# Nanobody mutations against glyceraldehyde-3-phosphate dehydrogenase

The target is glyceraldehyde-3-phosphate dehydrogenase (phosphorylating) from Spiruromorpha, possibly just one domain of it.

Target sequence: MSKPKVGINGFGRIGRLVLRAAVEKDTVDVVSVNDPFINMDYMVYMFKYDSTHGRFKGTVTAEGGKLVVSSTGKSTHKITVHNSKDPKEIPWGTDGAEYVVESTGVF

Starting nanobody, numbered sequentially: EVQLVESGGGLVQTGGSLRLSCTASGSISSFGPMGWYRQVPGTQYELVAGILSNGITYYEDSVKGRFTISRDNAKNTLYLQMNSLKPEDTGMYYCAGELRTTGRYSWGQGTQVTVSS

Backbone model:
């Protein structure tokens, strides 16, 4: 079966934990992420150096408007980055997302 | 709820320096990542500098080498030392932090920085 394609709305602590789990378990394809305050370069930095569960073991880079993430020995996730405050402007379906994880107000 | 209050803004000439302070109403250790953002009215917030829980810092390219972010847990304060200021640095500066317990960001009310030529 193909892996489900997911989007993540929010790149705070919860969104970063979701992305980390997704790429480490490699059971879904993360195709899209949005955060109105954390731009793509800062996403790379925060994801790479976030110490909550130790340093990320793998690669994270910014390439051609995409966040490119792979845990060691796992698939590469090429993630379209949006920086929108308006959820209606986020083209989740065009990015290929079948499900969206809402990590901005879950708590 | 932990509130953040900025101070230290003002009017300064090109080439001058300012030190911004951000004081937490509770403990600053309630936050993981913290940062300074700036905004010219009608535009998006621009990240200026960030500091992670482990002390690793991040700077926007336009401020590298001129600005320094630091956190002083003993004084319950986040700082932004701004040197070699340029008119392009003019804006409202906000302190923000990600609460460890909720993962939500808390924002201050802002302090105005105006750099004259």
């Amino acid at each position: 079966m193909s892996k489900p394609k997911v989007g993540i709305n929010g790149f705070g602590r919860i969104g970063r934990l979701v992305l980390r789990a997704a790429v480490e378990k490699d059971t879904v394809d993360v195709v899209s992420v949005n955060d109105p305050f954390i731009n793509m370069d800062y996403m790379v930095y925060m994801f790479k150096y976030d110490s909550t569960h130790g340093r990320f073991k793998g690669t994270v880079t910014a390439e051609g408007g995409k966040l490119v993430v792979s845990s060691t020995g796992k698939s590469t996730h090429k993630i379209t980055v949006h920086n929108s405050k308006d959820p209606k402007e986020i083209p989740w379906g065009t990015d290929g997302a079948e499900y969206v994880v809402e990590s901005t107000g879950v708590f | 709820e932990v509130q953040l209050v900025e101070s230290g803004g003002g009017l300064v000439q090109t080439g001058g320096s300012l030190r911004l302070s951000c004081t937490a109403s509770g403990s600053i250790s309630s936050f993981g990542p913290m940062g300074w953002y700036r905004q010219v009215p009608g535009t998006q917030y621009e990240l200026v500098a960030g500091i992670l829980s482990n002390g690793i810092t991040y700077y926007e390219d336009s401020v590298k080498g001129r600005f320094t972010i630091s956190r002083d847990n003993a004084k319950n304060t986040l700082y932004l030392q701004m040197n070699s200021l340029k008119p392009e640095d003019t804006g409202m500066y906000y302190c923000a932090g990600e609460l460890r317990t909720t993962g939500r960001y808390s924002w201050g009310q802002g302090t105005q920085v105006t750099v004259s030529s």

All structures and binding effects here are computed, not measured.

## Y105R

The nanobody's Y105, in CDR3, only grazes target I38 and M46. Carrying Y105R, the binder is predicted to outperform the starting design, and this variant becomes the current lead. R105 rests against I38, so arginine's long, flexible stem probably fits this hydrophobic spot better than a rigid ring does.

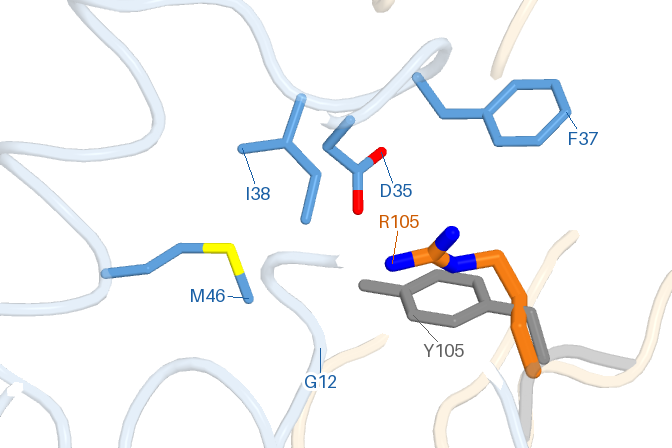
Y105R near target D35, F37, I38 and M46, with the old side chain gray, the new one orange and target residues blue. These views use one predicted model apiece and draw its polar contacts as dashes; the text goes by what most predictions agree on, which may be fewer bonds.

## T101V

T101 in CDR3 hydrogen-bonds to target R13 through its own backbone. The predicted interaction with the T101V variant is essentially unaffected, so the current lead stays. Valine keeps that bond, which suggests the threonine hydroxyl is dispensable.

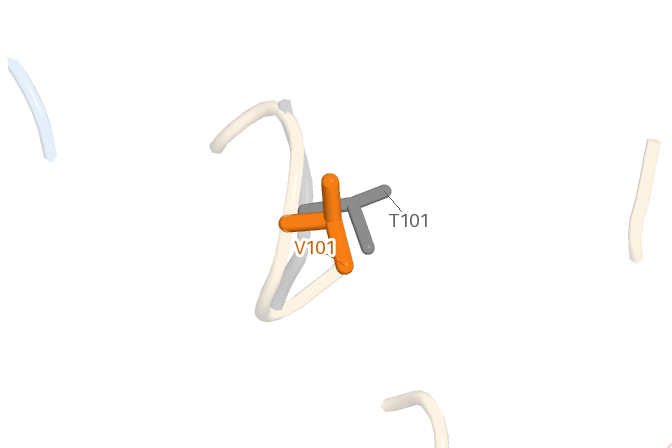
T101V, with no target residue close enough to draw.

## E98Y

E98 in CDR3 lies against target G12 and R13, hydrogen-bonds to the R13 backbone and forms a salt bridge with R16. As a result of E98Y, predicted affinity drops sharply, and the mutation is discarded. The variant has no reliable modelled pose. Losing the negative charge beside the target's arginines is the likely problem.

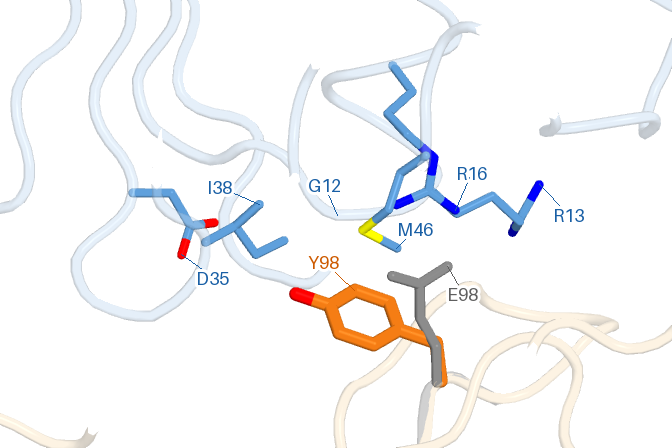
E98Y laid onto the earlier design's pose, near target G12, R13 and R16.

## G50M

G50 in CDR2 makes only faint contact with target Y42. Here's my read on the G50M prediction: probably a loss in affinity, so glycine stays. Methionine does reach target Y42 and M46, but its bulk may crowd a spot where the surfaces need to approach closely.

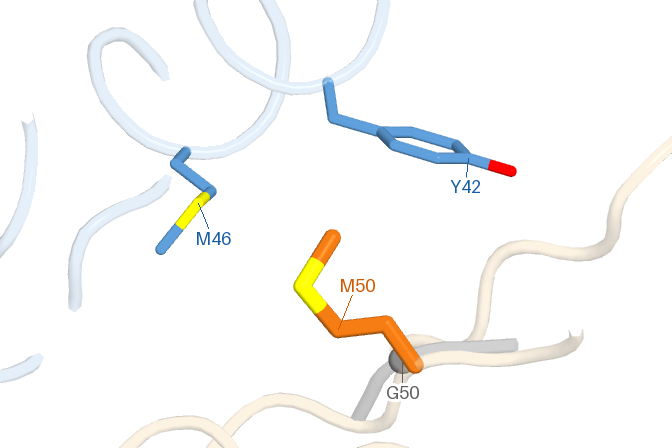
G50M beside target Y42 and M46.

## R100S

R100 in CDR3 uses its backbone to hydrogen-bond to target R13. The R100S mutation leaves predicted affinity about where it was and is not kept. Serine loses the bond and merely brushes R13, so neither that bond nor the arginine side chain looks essential.

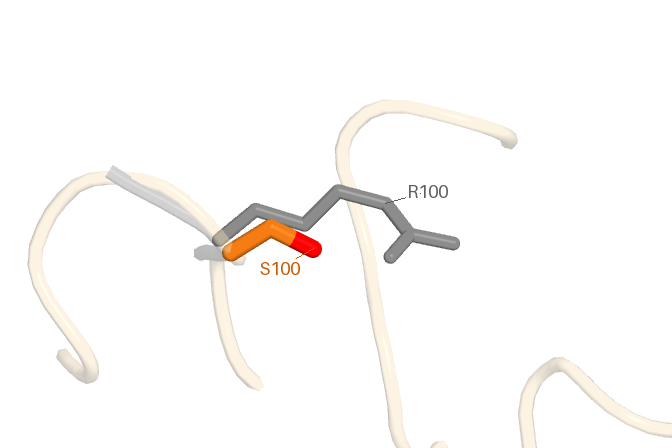
R100S, with no target residue in drawing range.

## G103R

G103 in CDR3 sits just within reach of target R13. With G103R, the binder is predicted to grip the target less well, and the current lead stands. The new arginine presses against target R13 and I14. Its size, or its positive charge next to R13, may outweigh the added contact.

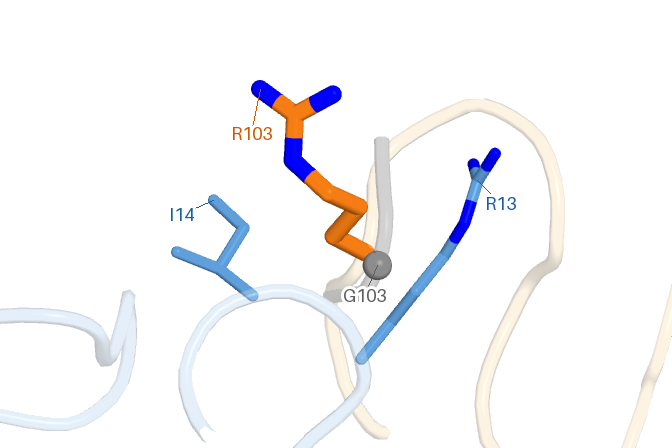
G103R against target R13 and I14.

## R100K

This variant puts lysine in place of R100, whose backbone bonds to target R13. The binder carrying R100K matches the current lead in predicted binding and does not replace it. The bond survives, as you might expect for a conservative swap at a main-chain contact.

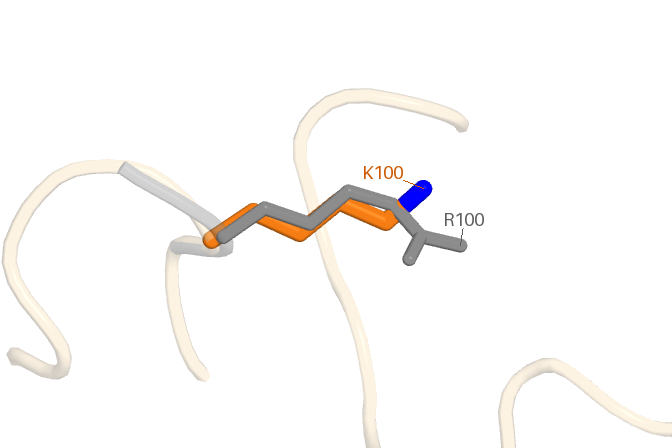
R100K, with no target residue near enough to show.

## L99P

L99 in CDR3 has only a glancing contact with target R13. The computed interaction with the L99P variant is much the same, so leucine stays. Proline also just skims R13, while neighboring E98 stops resting against that residue. The loop seems to tolerate proline without profiting from it.

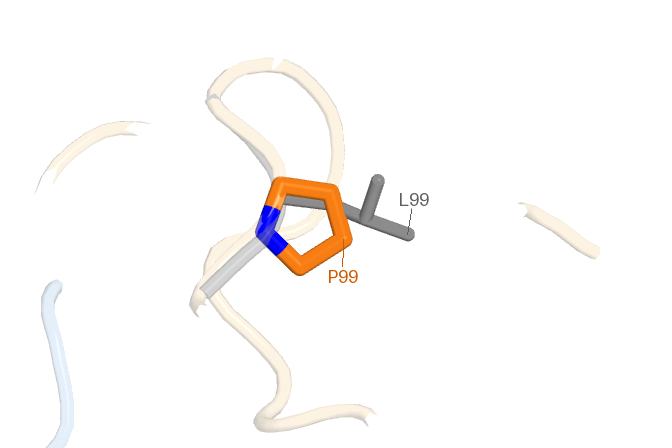
L99P, with no target residue close enough to appear.

## E98N

Asparagine now replaces E98, the residue that bonds to the target's R13 backbone and pairs with R16. As a result of E98N, predicted affinity falls steeply, and E98 is retained. No dependable pose emerges. Asparagine is small and can hydrogen-bond, so bulk alone is unlikely to explain the tyrosine result. Both lack the carboxylate.

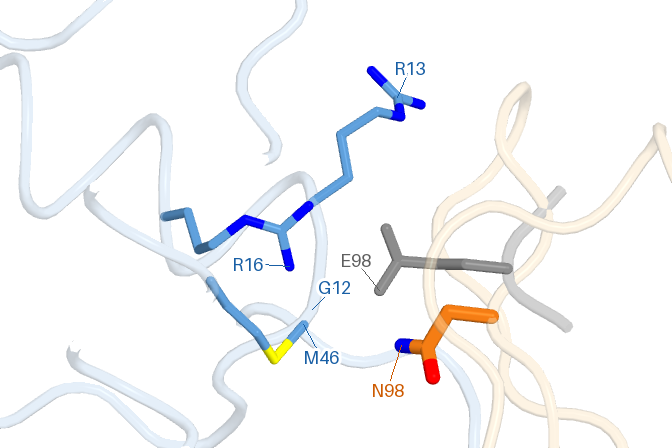
E98N near target G12, R13, R16 and M46.

## L52I

In the current lead, CDR2 residue L52 leans on target Y49. My read on the L52I prediction is that there's probably no real difference, and leucine remains. Isoleucine contacts both Y45 and Y49 of the target and adds a backbone hydrogen bond to Y45. Those extra contacts bring no evident gain, and either aliphatic shape seems to suit the rings.

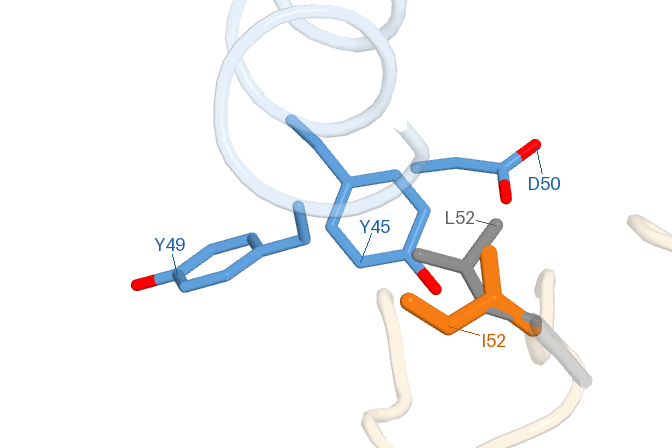
L52I near target Y45, Y49 and D50.

## E98W

Here tryptophan replaces E98, which sits against target G12 and R13 and bridges to R16. The E98W mutation severely compromises predicted affinity and is dropped. Again, the binder cannot be placed with confidence. Small and large neutral replacements fare similarly, which points to the missing charge and carboxylate hydrogen bonding.

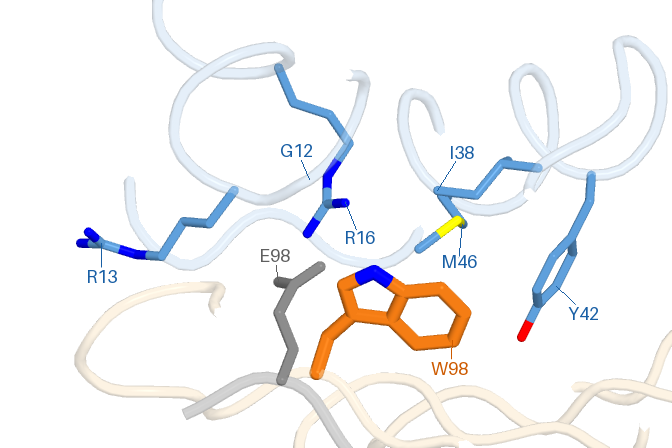
E98W among target G12, R13, R16, I38, Y42 and M46.

## R100Y

This mutation puts an aromatic ring at R100, a backbone partner of target R13. With R100Y, the binder is expected to grip about as well as before, so the current lead is unchanged. The backbone bond persists. With serine, lysine and tyrosine all tolerated, this side chain apparently matters little.

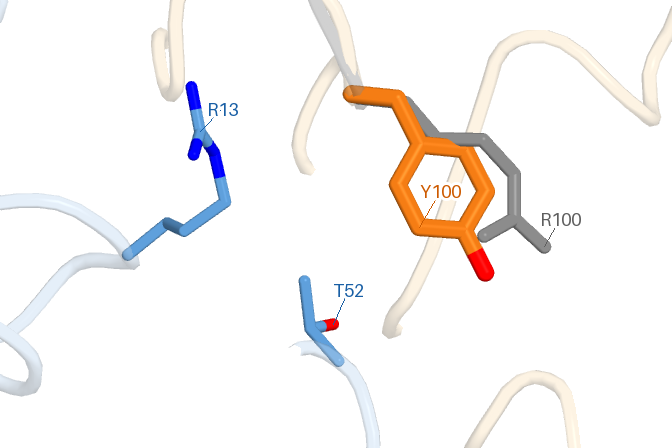
R100Y near target R13 and T52.

## Y58V

The nanobody's Y58, in CDR2, lies across target D41, Y42 and Y45. Carrying Y58V, the binder is predicted to underperform the current lead, so tyrosine stays. Valine still touches Y42 and Y45 but loses D41. Elsewhere, binder P33 gains contact with target D50, and the backbone of binder M34 bonds to Y42. These apparently cannot make up for the broad aromatic surface that is lost.

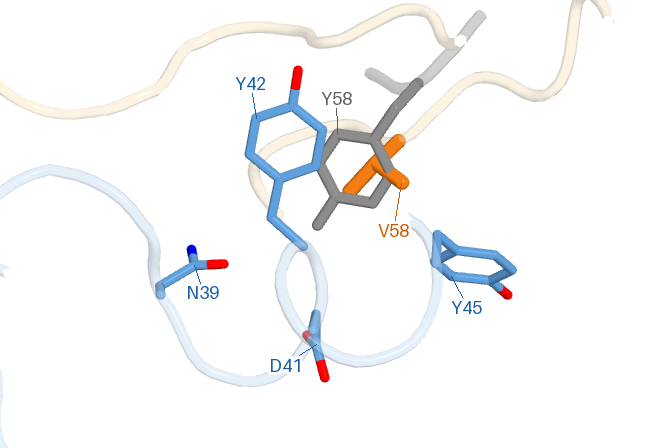
Y58V beside target N39, D41, Y42 and Y45.

## I56L

I56 in CDR2 rests on target Y49. The predicted interaction with the I56L variant benefits, and it becomes the current lead, still carrying Y105R. Leucine reaches target Y45 as well as Y49, although binder E98 stops resting against R13. Branching farther from the backbone may fit the tyrosines better. That is tentative, since L52I also reaches Y45 without a predicted gain.

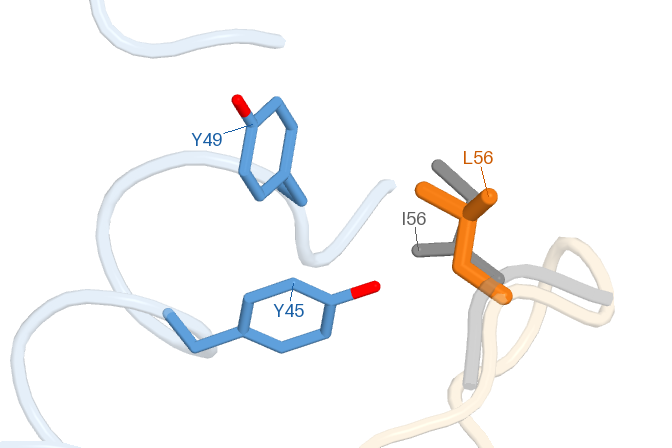
I56L against target Y45 and Y49.

## T57P

T57 in CDR2 makes a backbone hydrogen bond to target Y45. As a result of T57P, predicted affinity increases, and the mutation joins Y105R/I56L in the current lead. Proline keeps the bond, presumably through its carbonyl since it has no backbone NH, and binder E98 settles against R13 again. The local contacts don't explain the gain, but proline may stiffen CDR2 in a suitable shape.

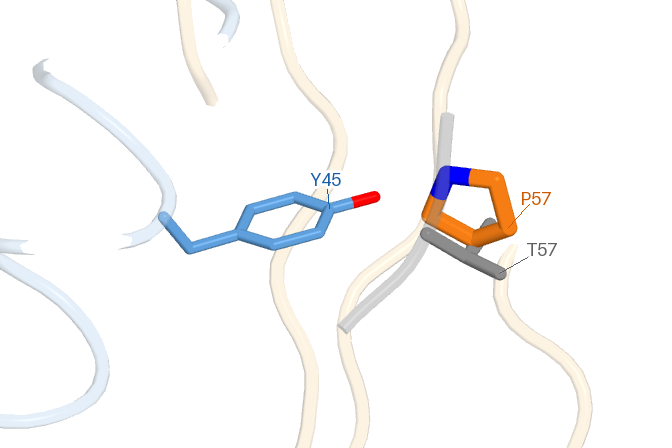
T57P beside target Y45.

## G103S

Serine replaces G103, which scarcely reaches target R13. My read on the G103S prediction is little real change in affinity, so glycine stays. Serine hydrogen-bonds to the backbone of target R13 and I14 and touches I14. The cost of desolvating these polar groups may offset the new bonds. A small neutral residue is evidently easier to accommodate here than arginine.

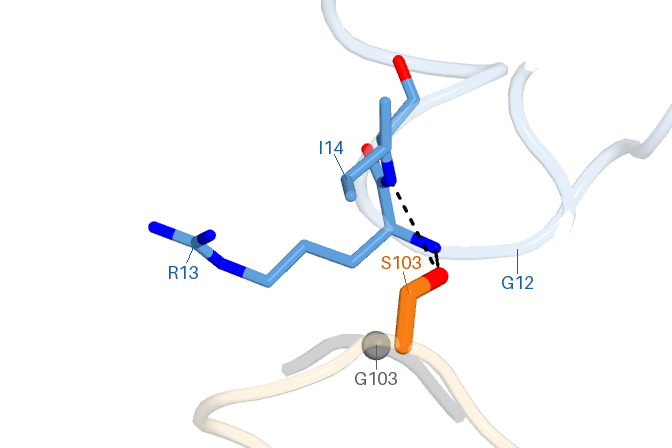
G103S near target G12, R13 and I14.

## The final design

The best design overall is I56L/T57P/Y105R. It is predicted to bind far better than the starting nanobody, with moderate confidence in the modelled interface.

Final sequence: EVQLVESGGGLVQTGGSLRLSCTASGSISSFGPMGWYRQVPGTQYELVAGILSNGLPYYEDSVKGRFTISRDNAKNTLYLQMNSLKPEDTGMYYCAGELRTTGRRSWGQGTQVTVSS

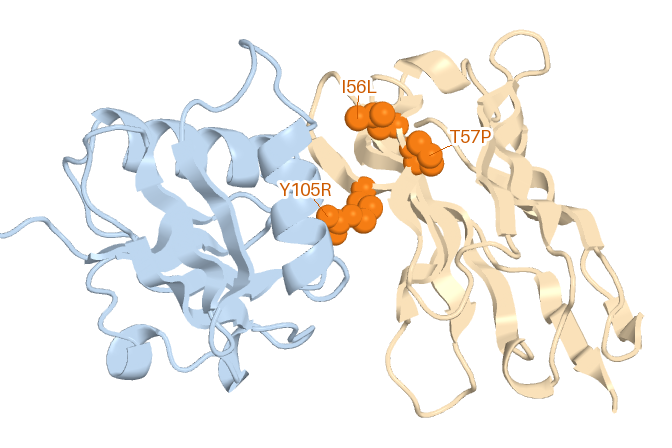
The final complex, with the target pale blue, the binder pale orange and the mutated side chains as orange spheres.

## What this target wants from a binder

Above all, the predictions favor glutamate at binder position 98, bonding to the target's R13 backbone and pairing with R16. The final model also puts it near the like-charged target D50, yet every neutral replacement tried is heavily penalized.

They also favor covering the target's helical tyrosines, Y42, Y45 and Y49, with CDR2. That means an aromatic ring at 58, leucine or isoleucine at 52, leucine at 56 and proline at 57. In the final model L56 contacts only Y49, so its advantage may not depend on reaching Y45.

Arginine is favored over tyrosine at binder position 105. In the final model it forms a salt bridge with target D35 and lies against F37, though its original gain comes without that bridge. Framework residues Y37, Y45 and W107 of the nanobody also contact F37, while binder L47 meets target Y42 and P33 meets M46. None of these supporting positions is varied, so their importance is untested.

Binder positions 99, 100 and 101 tolerate the substitutions tried. The predictions argue against removing the carboxylate at 98, shrinking Y58 to valine, or putting methionine at 50 or arginine at 103. Those last two positions appear best kept small, even though larger residues touch more of the target.